The target, an acyl carrier protein from Rhizobium: MSMDIFYKLREILVEKAGKERSEIQFDTKLEELGIDSFDFIEFVFFVEDAFGIQLDINYNDVGGRLQTMGDVAKAVEGYVNAKASSQSVADQLPCAKSA

The starting design, a 94-residue minibinder: SRLYEEAKRLFDEILDMAERSNEFDEIIREVLRRAKELFRKYAGSSRAMLAKFFNATFMLARALRMMKKLGLGPERKREAIRETRRALRDFLNN

The site was a largely helical face of the target. Its hydrophobic middle included Phe38, Ile41, Phe45, Ile57 and Tyr59, bordered by the acidic Asp36, Asp39, Glu42, Glu48 and Asp49 and by a loop running from Gln54 to Asn58. The binder met this face with its second and third helices, laying nonpolar side chains over the middle and arginines and lysines along the edges. All structures and binding effects described here were computed, and none was measured.

The first candidate combined R29Q, in helix 2, with R62L, in helix 3, and ranked worse than the starting design. The binder's Arg29 had formed a salt bridge with target Glu42, which glutamine reduced to a hydrogen bond. Its Arg62 had rested against target Phe45 and Gln54, paired with Glu48 and hydrogen-bonded to the backbone of Leu55. Leucine kept only Phe45. Both swaps removed positive charge facing an acidic surface, so either could have been responsible.

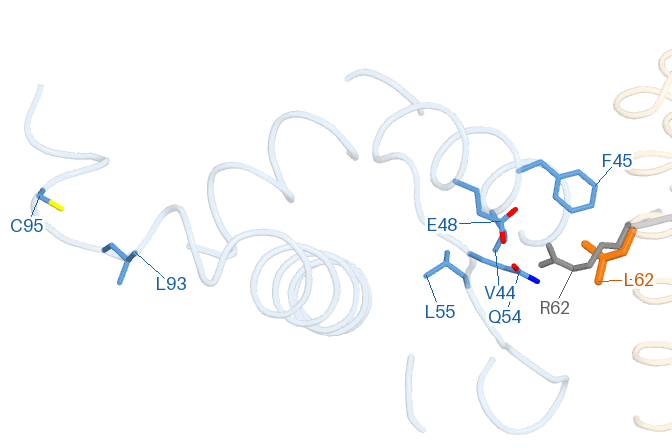
R62L near target Phe45, Glu48, Gln54 and Leu55, with the old side chain gray, the new one orange and target residues blue. Each close-up shows one of several predicted models, with close polar atoms joined by dashes; the discussion ignores those that don't recur across predictions.

Pairing R62L with R65L, about a turn further along helix 3, was predicted to be very harmful. Leu62 now only grazed target Phe45. Leu65 lay against that ring but could not replace Arg65's salt bridges to target Glu48 and Asp49. Neither arginine was left to pair with Glu48, a plausible reason for so large a drop.

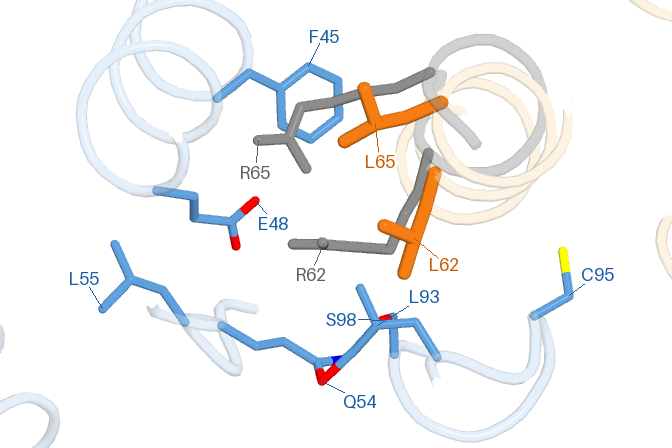
R62L and R65L beside target Phe45, Glu48, Gln54 and Leu55.

With I28Y and L32Y, both in helix 2, the next candidate ranked worse. Tyr28 settled against target Phe45, which isoleucine had hardly reached, and Tyr32 added Phe45 to leucine's partners, Ile41 and Glu42. Elsewhere, however, the binder's Lys36 lost its salt bridge to target Asp36, and its Asn55 lost a hydrogen bond to the backbone of target Tyr59. The added bulk may have disturbed the fit.

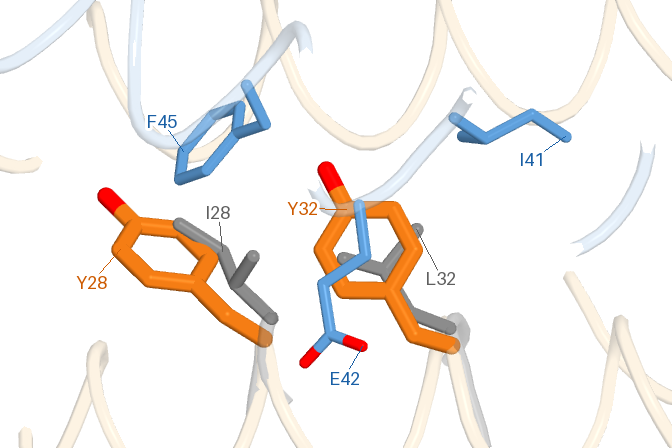
I28Y and L32Y with target Ile41, Glu42 and Phe45, the old binder overlaid on the new pose.

The helix 3 swaps F54V and K69Y gave a candidate predicted to bind worse. The binder's Phe54 had nestled among target Ser37, Phe38, Ile41, Asn58, Tyr59 and Val62, whereas the shorter valine reached only Ser37, Phe38 and Tyr59. Tyr69 gave up lysine's salt bridge to target Asp49 and found no lasting partner. The binder also shifted on the target, and the two swaps' effects could not be separated.

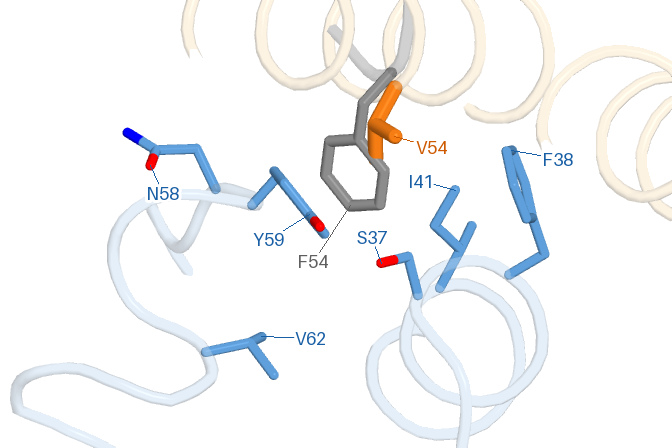
F54V among target Ser37, Phe38, Ile41, Asn58, Tyr59 and Val62.

R65S, in helix 3, was predicted to be harmless, and the starting design remained the best design so far. Serine still touched target Phe45, though the salt bridges to Glu48 and Asp49 were gone. Exposed salt bridges often contribute little, because water solvates the separated charges well. Here the binder's Arg62 also remained available to Glu48.

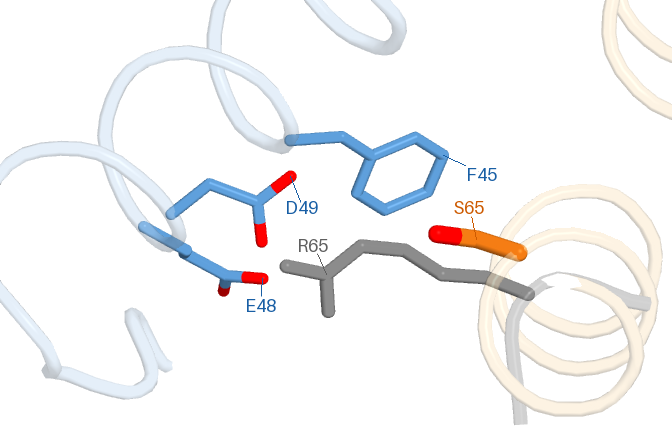
R65S beside target Phe45, Glu48 and Asp49.

F54S, on the same helix, ranked worse. Serine retained target Phe38 and Tyr59 but lost Ser37, Ile41, Asn58 and Val62, and the binder's Arg47 let go of target Tyr59 and Asn60. This swap isolated position 54, and it suggested that a small polar side chain left a largely hydrophobic pocket underfilled.

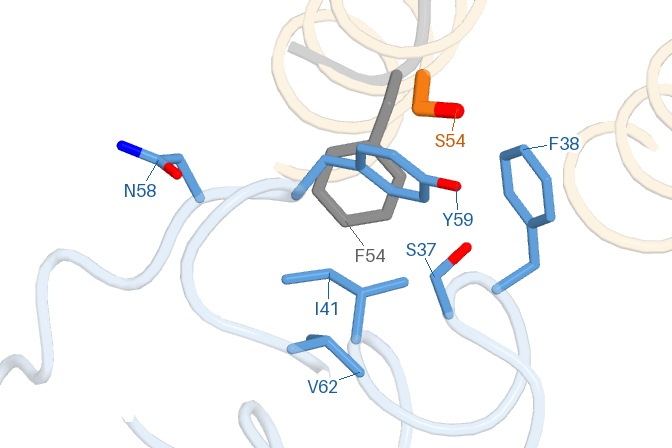
F54S among target Ser37, Phe38, Ile41, Asn58, Tyr59 and Val62.

A candidate carrying R29F in helix 2 and F54D in helix 3 ranked far worse. No reliable bound arrangement emerged, so its contacts could not be read. Phenylalanine cannot form the salt bridge that the binder's Arg29 made with target Glu42, and aspartate would bring negative charge into the pocket of an already acidic target. The latter seemed the likelier cause, though it was not tested alone.

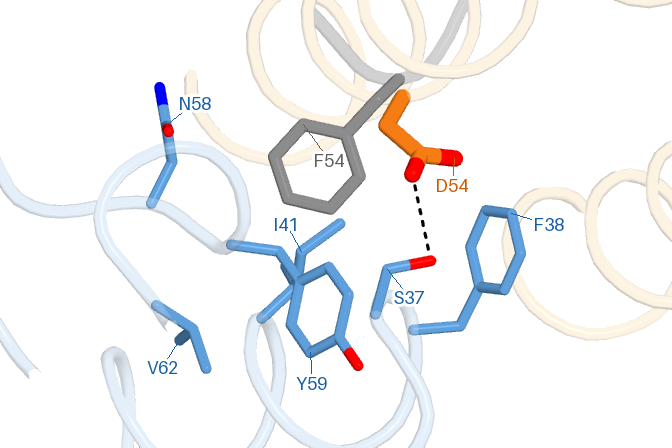
F54D with target Ser37, Phe38, Ile41, Asn58, Tyr59 and Val62.

F58Y and L64I, both in helix 3, together ranked better, and this candidate became the best design so far. The binder's Phe58 had lain against target Ile41, Phe45 and Ile57. Tyrosine kept Ile41 and Ile57, gave up Phe45, and formed hydrogen bonds to target Asp56 and the backbone of Leu55. A ring tipped with a hydroxyl suits a place where hydrophobic surface meets a polar loop. Position 64 had no persistent target contact before or after, so tyrosine was the likelier source of the gain, although the swaps were never separated.

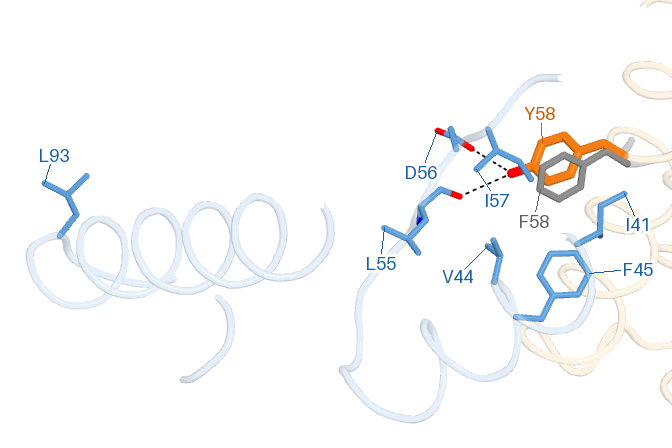
F58Y near target Ile41, Phe45, Leu55, Asp56 and Ile57.

Adding L32Y in helix 2 and A51L in helix 3 to that design was predicted to be very harmful. The binder's Leu32 had touched target Ile41 and Glu42, and its Ala51 had sat against target Tyr59. With both enlarged, the complex could not be modelled with confidence. Crowding was a reasonable guess, but there were no new contacts to check it against.

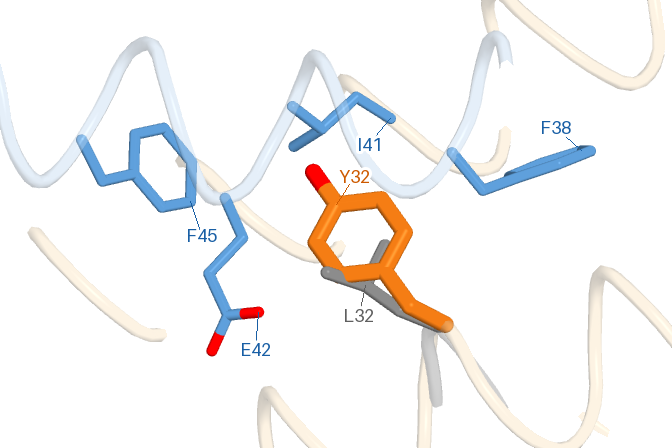
L32Y with target Phe38, Ile41, Glu42 and Phe45, the variant overlaid on the earlier design's pose.

F39V, in helix 2, left the ranking about where it was and was not kept. The binder's Phe39 had spanned target Phe38 and Tyr59, while valine reached only Phe38. The binder's Leu32 also picked up target Phe38, and its Arg29 gained a salt bridge to target Glu42, perhaps offsetting the loss.

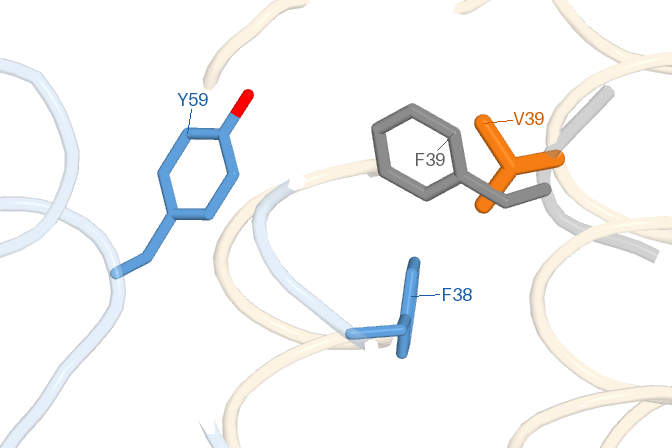
F39V beside target Phe38 and Tyr59.

The candidate with R65N, in helix 3, ranked about level with the best design so far, which stayed in place. Asparagine remained against target Phe45 but lost arginine's hydrogen bond to that residue's backbone and its salt bridges to Glu48 and Asp49. As with serine, charge at this position appeared dispensable while the binder kept Arg62.

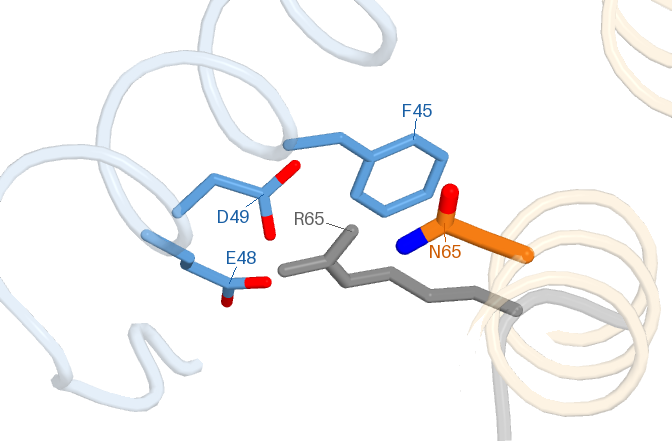
R65N beside target Phe45, Glu48 and Asp49.

R47M, also in helix 3, was predicted to be harmless but brought no gain and was set aside. In this design the binder's Arg47 simply leaned on target Tyr59, and methionine did the same. A long, flexible side chain apparently sufficed, with or without a charge.

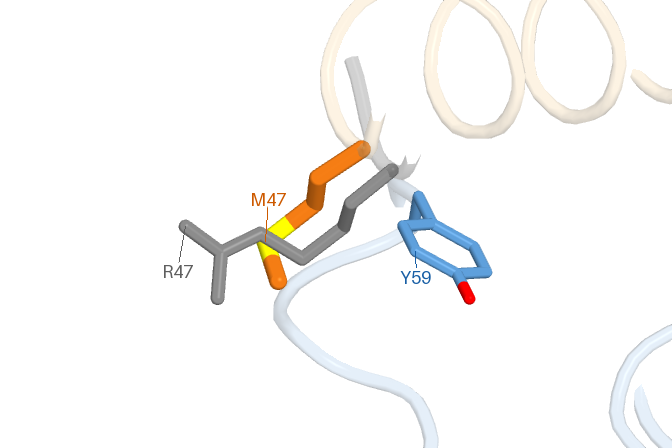
R47M next to target Tyr59.

With F54Y in helix 3, the candidate was predicted to bind better and became the best design so far. Tyrosine preserved phenylalanine's contacts with target Ser37, Phe38, Ile41, Asn58 and Tyr59, reached Val62, which the ring had missed in the preceding best design, and hydrogen-bonded to the backbone of Ser37. The binder's neighboring Phe53 lost touch with target Phe38. The gain probably came from keeping the pocket filled, as valine and serine had not, while adding a polar anchor.

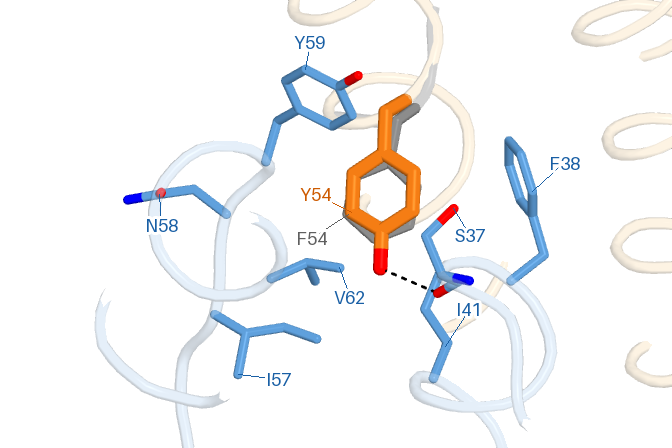
F54Y among target Ser37, Phe38, Ile41, Asn58, Tyr59 and Val62.

L32W, in helix 2, ranked worse. Tryptophan spread beyond leucine's partners, target Ile41 and Glu42, onto Phe38, Phe45 and Phe46, but the binder moved as well. Its Lys36 lost target Asp36 and gained Glu42, and its Phe39 lost target Tyr59. As in the candidates with tyrosine here, a large ring may have fitted poorly, and more local contact did not mean a better interface.

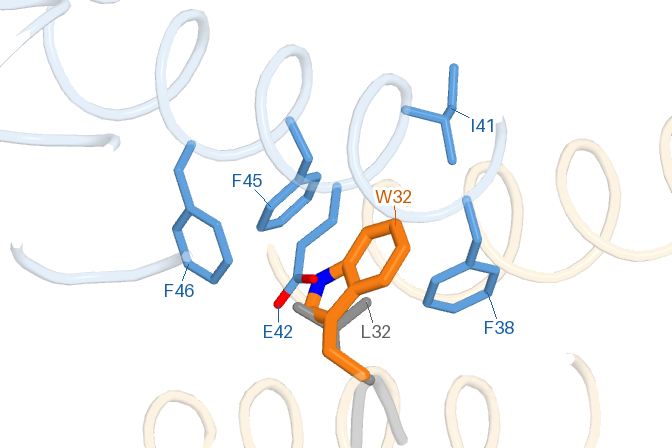
L32W with target Phe38, Ile41, Glu42, Phe45 and Phe46, the old binder overlaid on the new pose.

A35L, about a turn along helix 2, was predicted to bind far worse. The binder's Ala35 had sat directly against target Phe38, yet the larger leucine scarcely met that ring. This suggested a close approach with no room for a longer side chain.

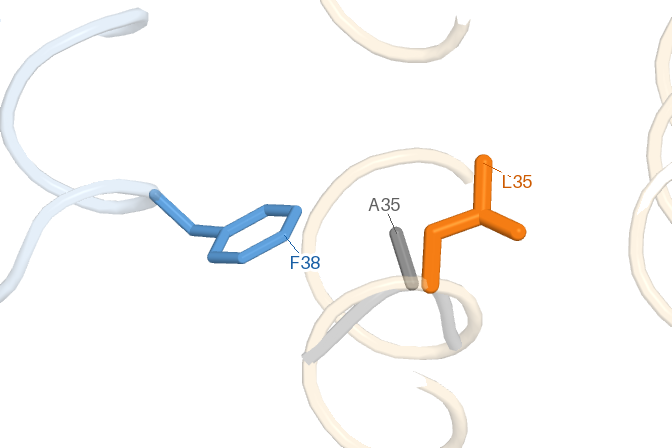
A35L beside target Phe38, the old binder overlaid on the new pose.

The candidate with A35W, at the same position, ranked far worse. Tryptophan did lie against target Phe38, and the binder's Tyr58 gained target Phe45, but its Arg47 lost target Tyr59 and its Arg62 lost target Gln54. These modest changes did not explain the size of the drop. Since leucine and tryptophan both fared badly, limited space was the simplest inference.

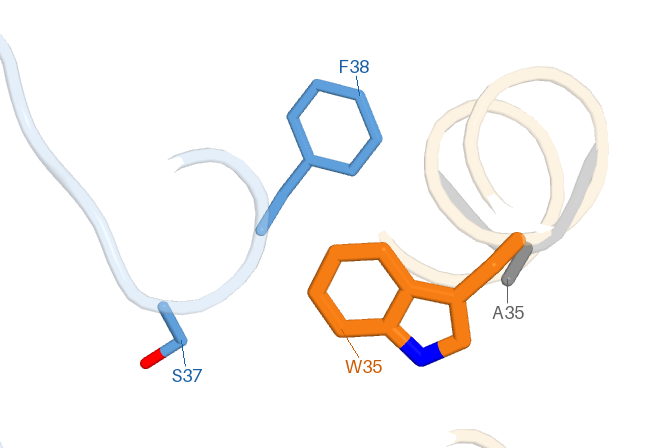
A35W near target Ser37 and Phe38, the old binder overlaid on the new pose.

The best design overall carried F54Y, F58Y and L64I. It ranked far better than the starting design, and its interface was predicted with confidence.

Its sequence: SRLYEEAKRLFDEILDMAERSNEFDEIIREVLRRAKELFRKYAGSSRAMLAKFYNATYMLARAIRMMKKLGLGPERKREAIRETRRALRDFLNN

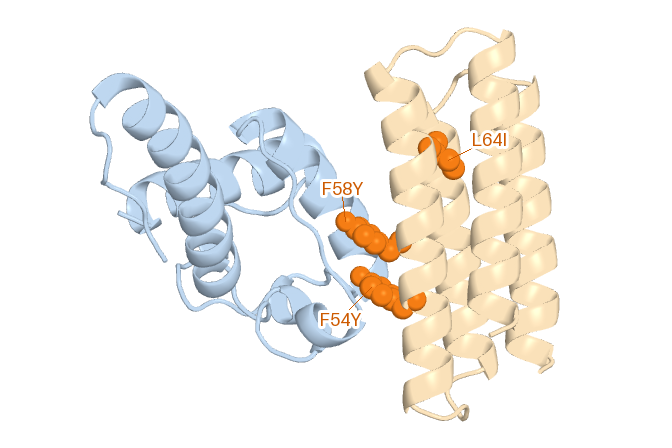
The whole final complex, with the target pale blue, the binder pale orange and side chains that differ from the start as orange spheres.

Against this target, the predictions favored aromatic side chains at binder positions 54 and 58, covering the hydrophobic middle and offering hydroxyls to nearby backbone. Tyr54 filled the pocket lined by target Phe38, Ile41, Tyr59 and Val62 and bonded to Ser37. Tyr58, tested only together with Ile64, covered target Ile41 and Ile57 and bonded to Leu55. Beside these rings, the predictions favored modest size, with alanine at binder position 35 against target Phe38 and leucine at 32 against Ile41 and Glu42.

At the acidic edge, they favored keeping the binder's Arg62, which linked target Phe45, Glu48 and the loop, although it was only ever replaced alongside another swap. Binder positions 39, 47 and 65 were more forgiving, accepting valine, methionine, and serine or asparagine, respectively. The changes to avoid, by these predictions, were a small or acidic residue at 54, added bulk at 32 or 35, and replacing the arginines at both 62 and 65 with leucine.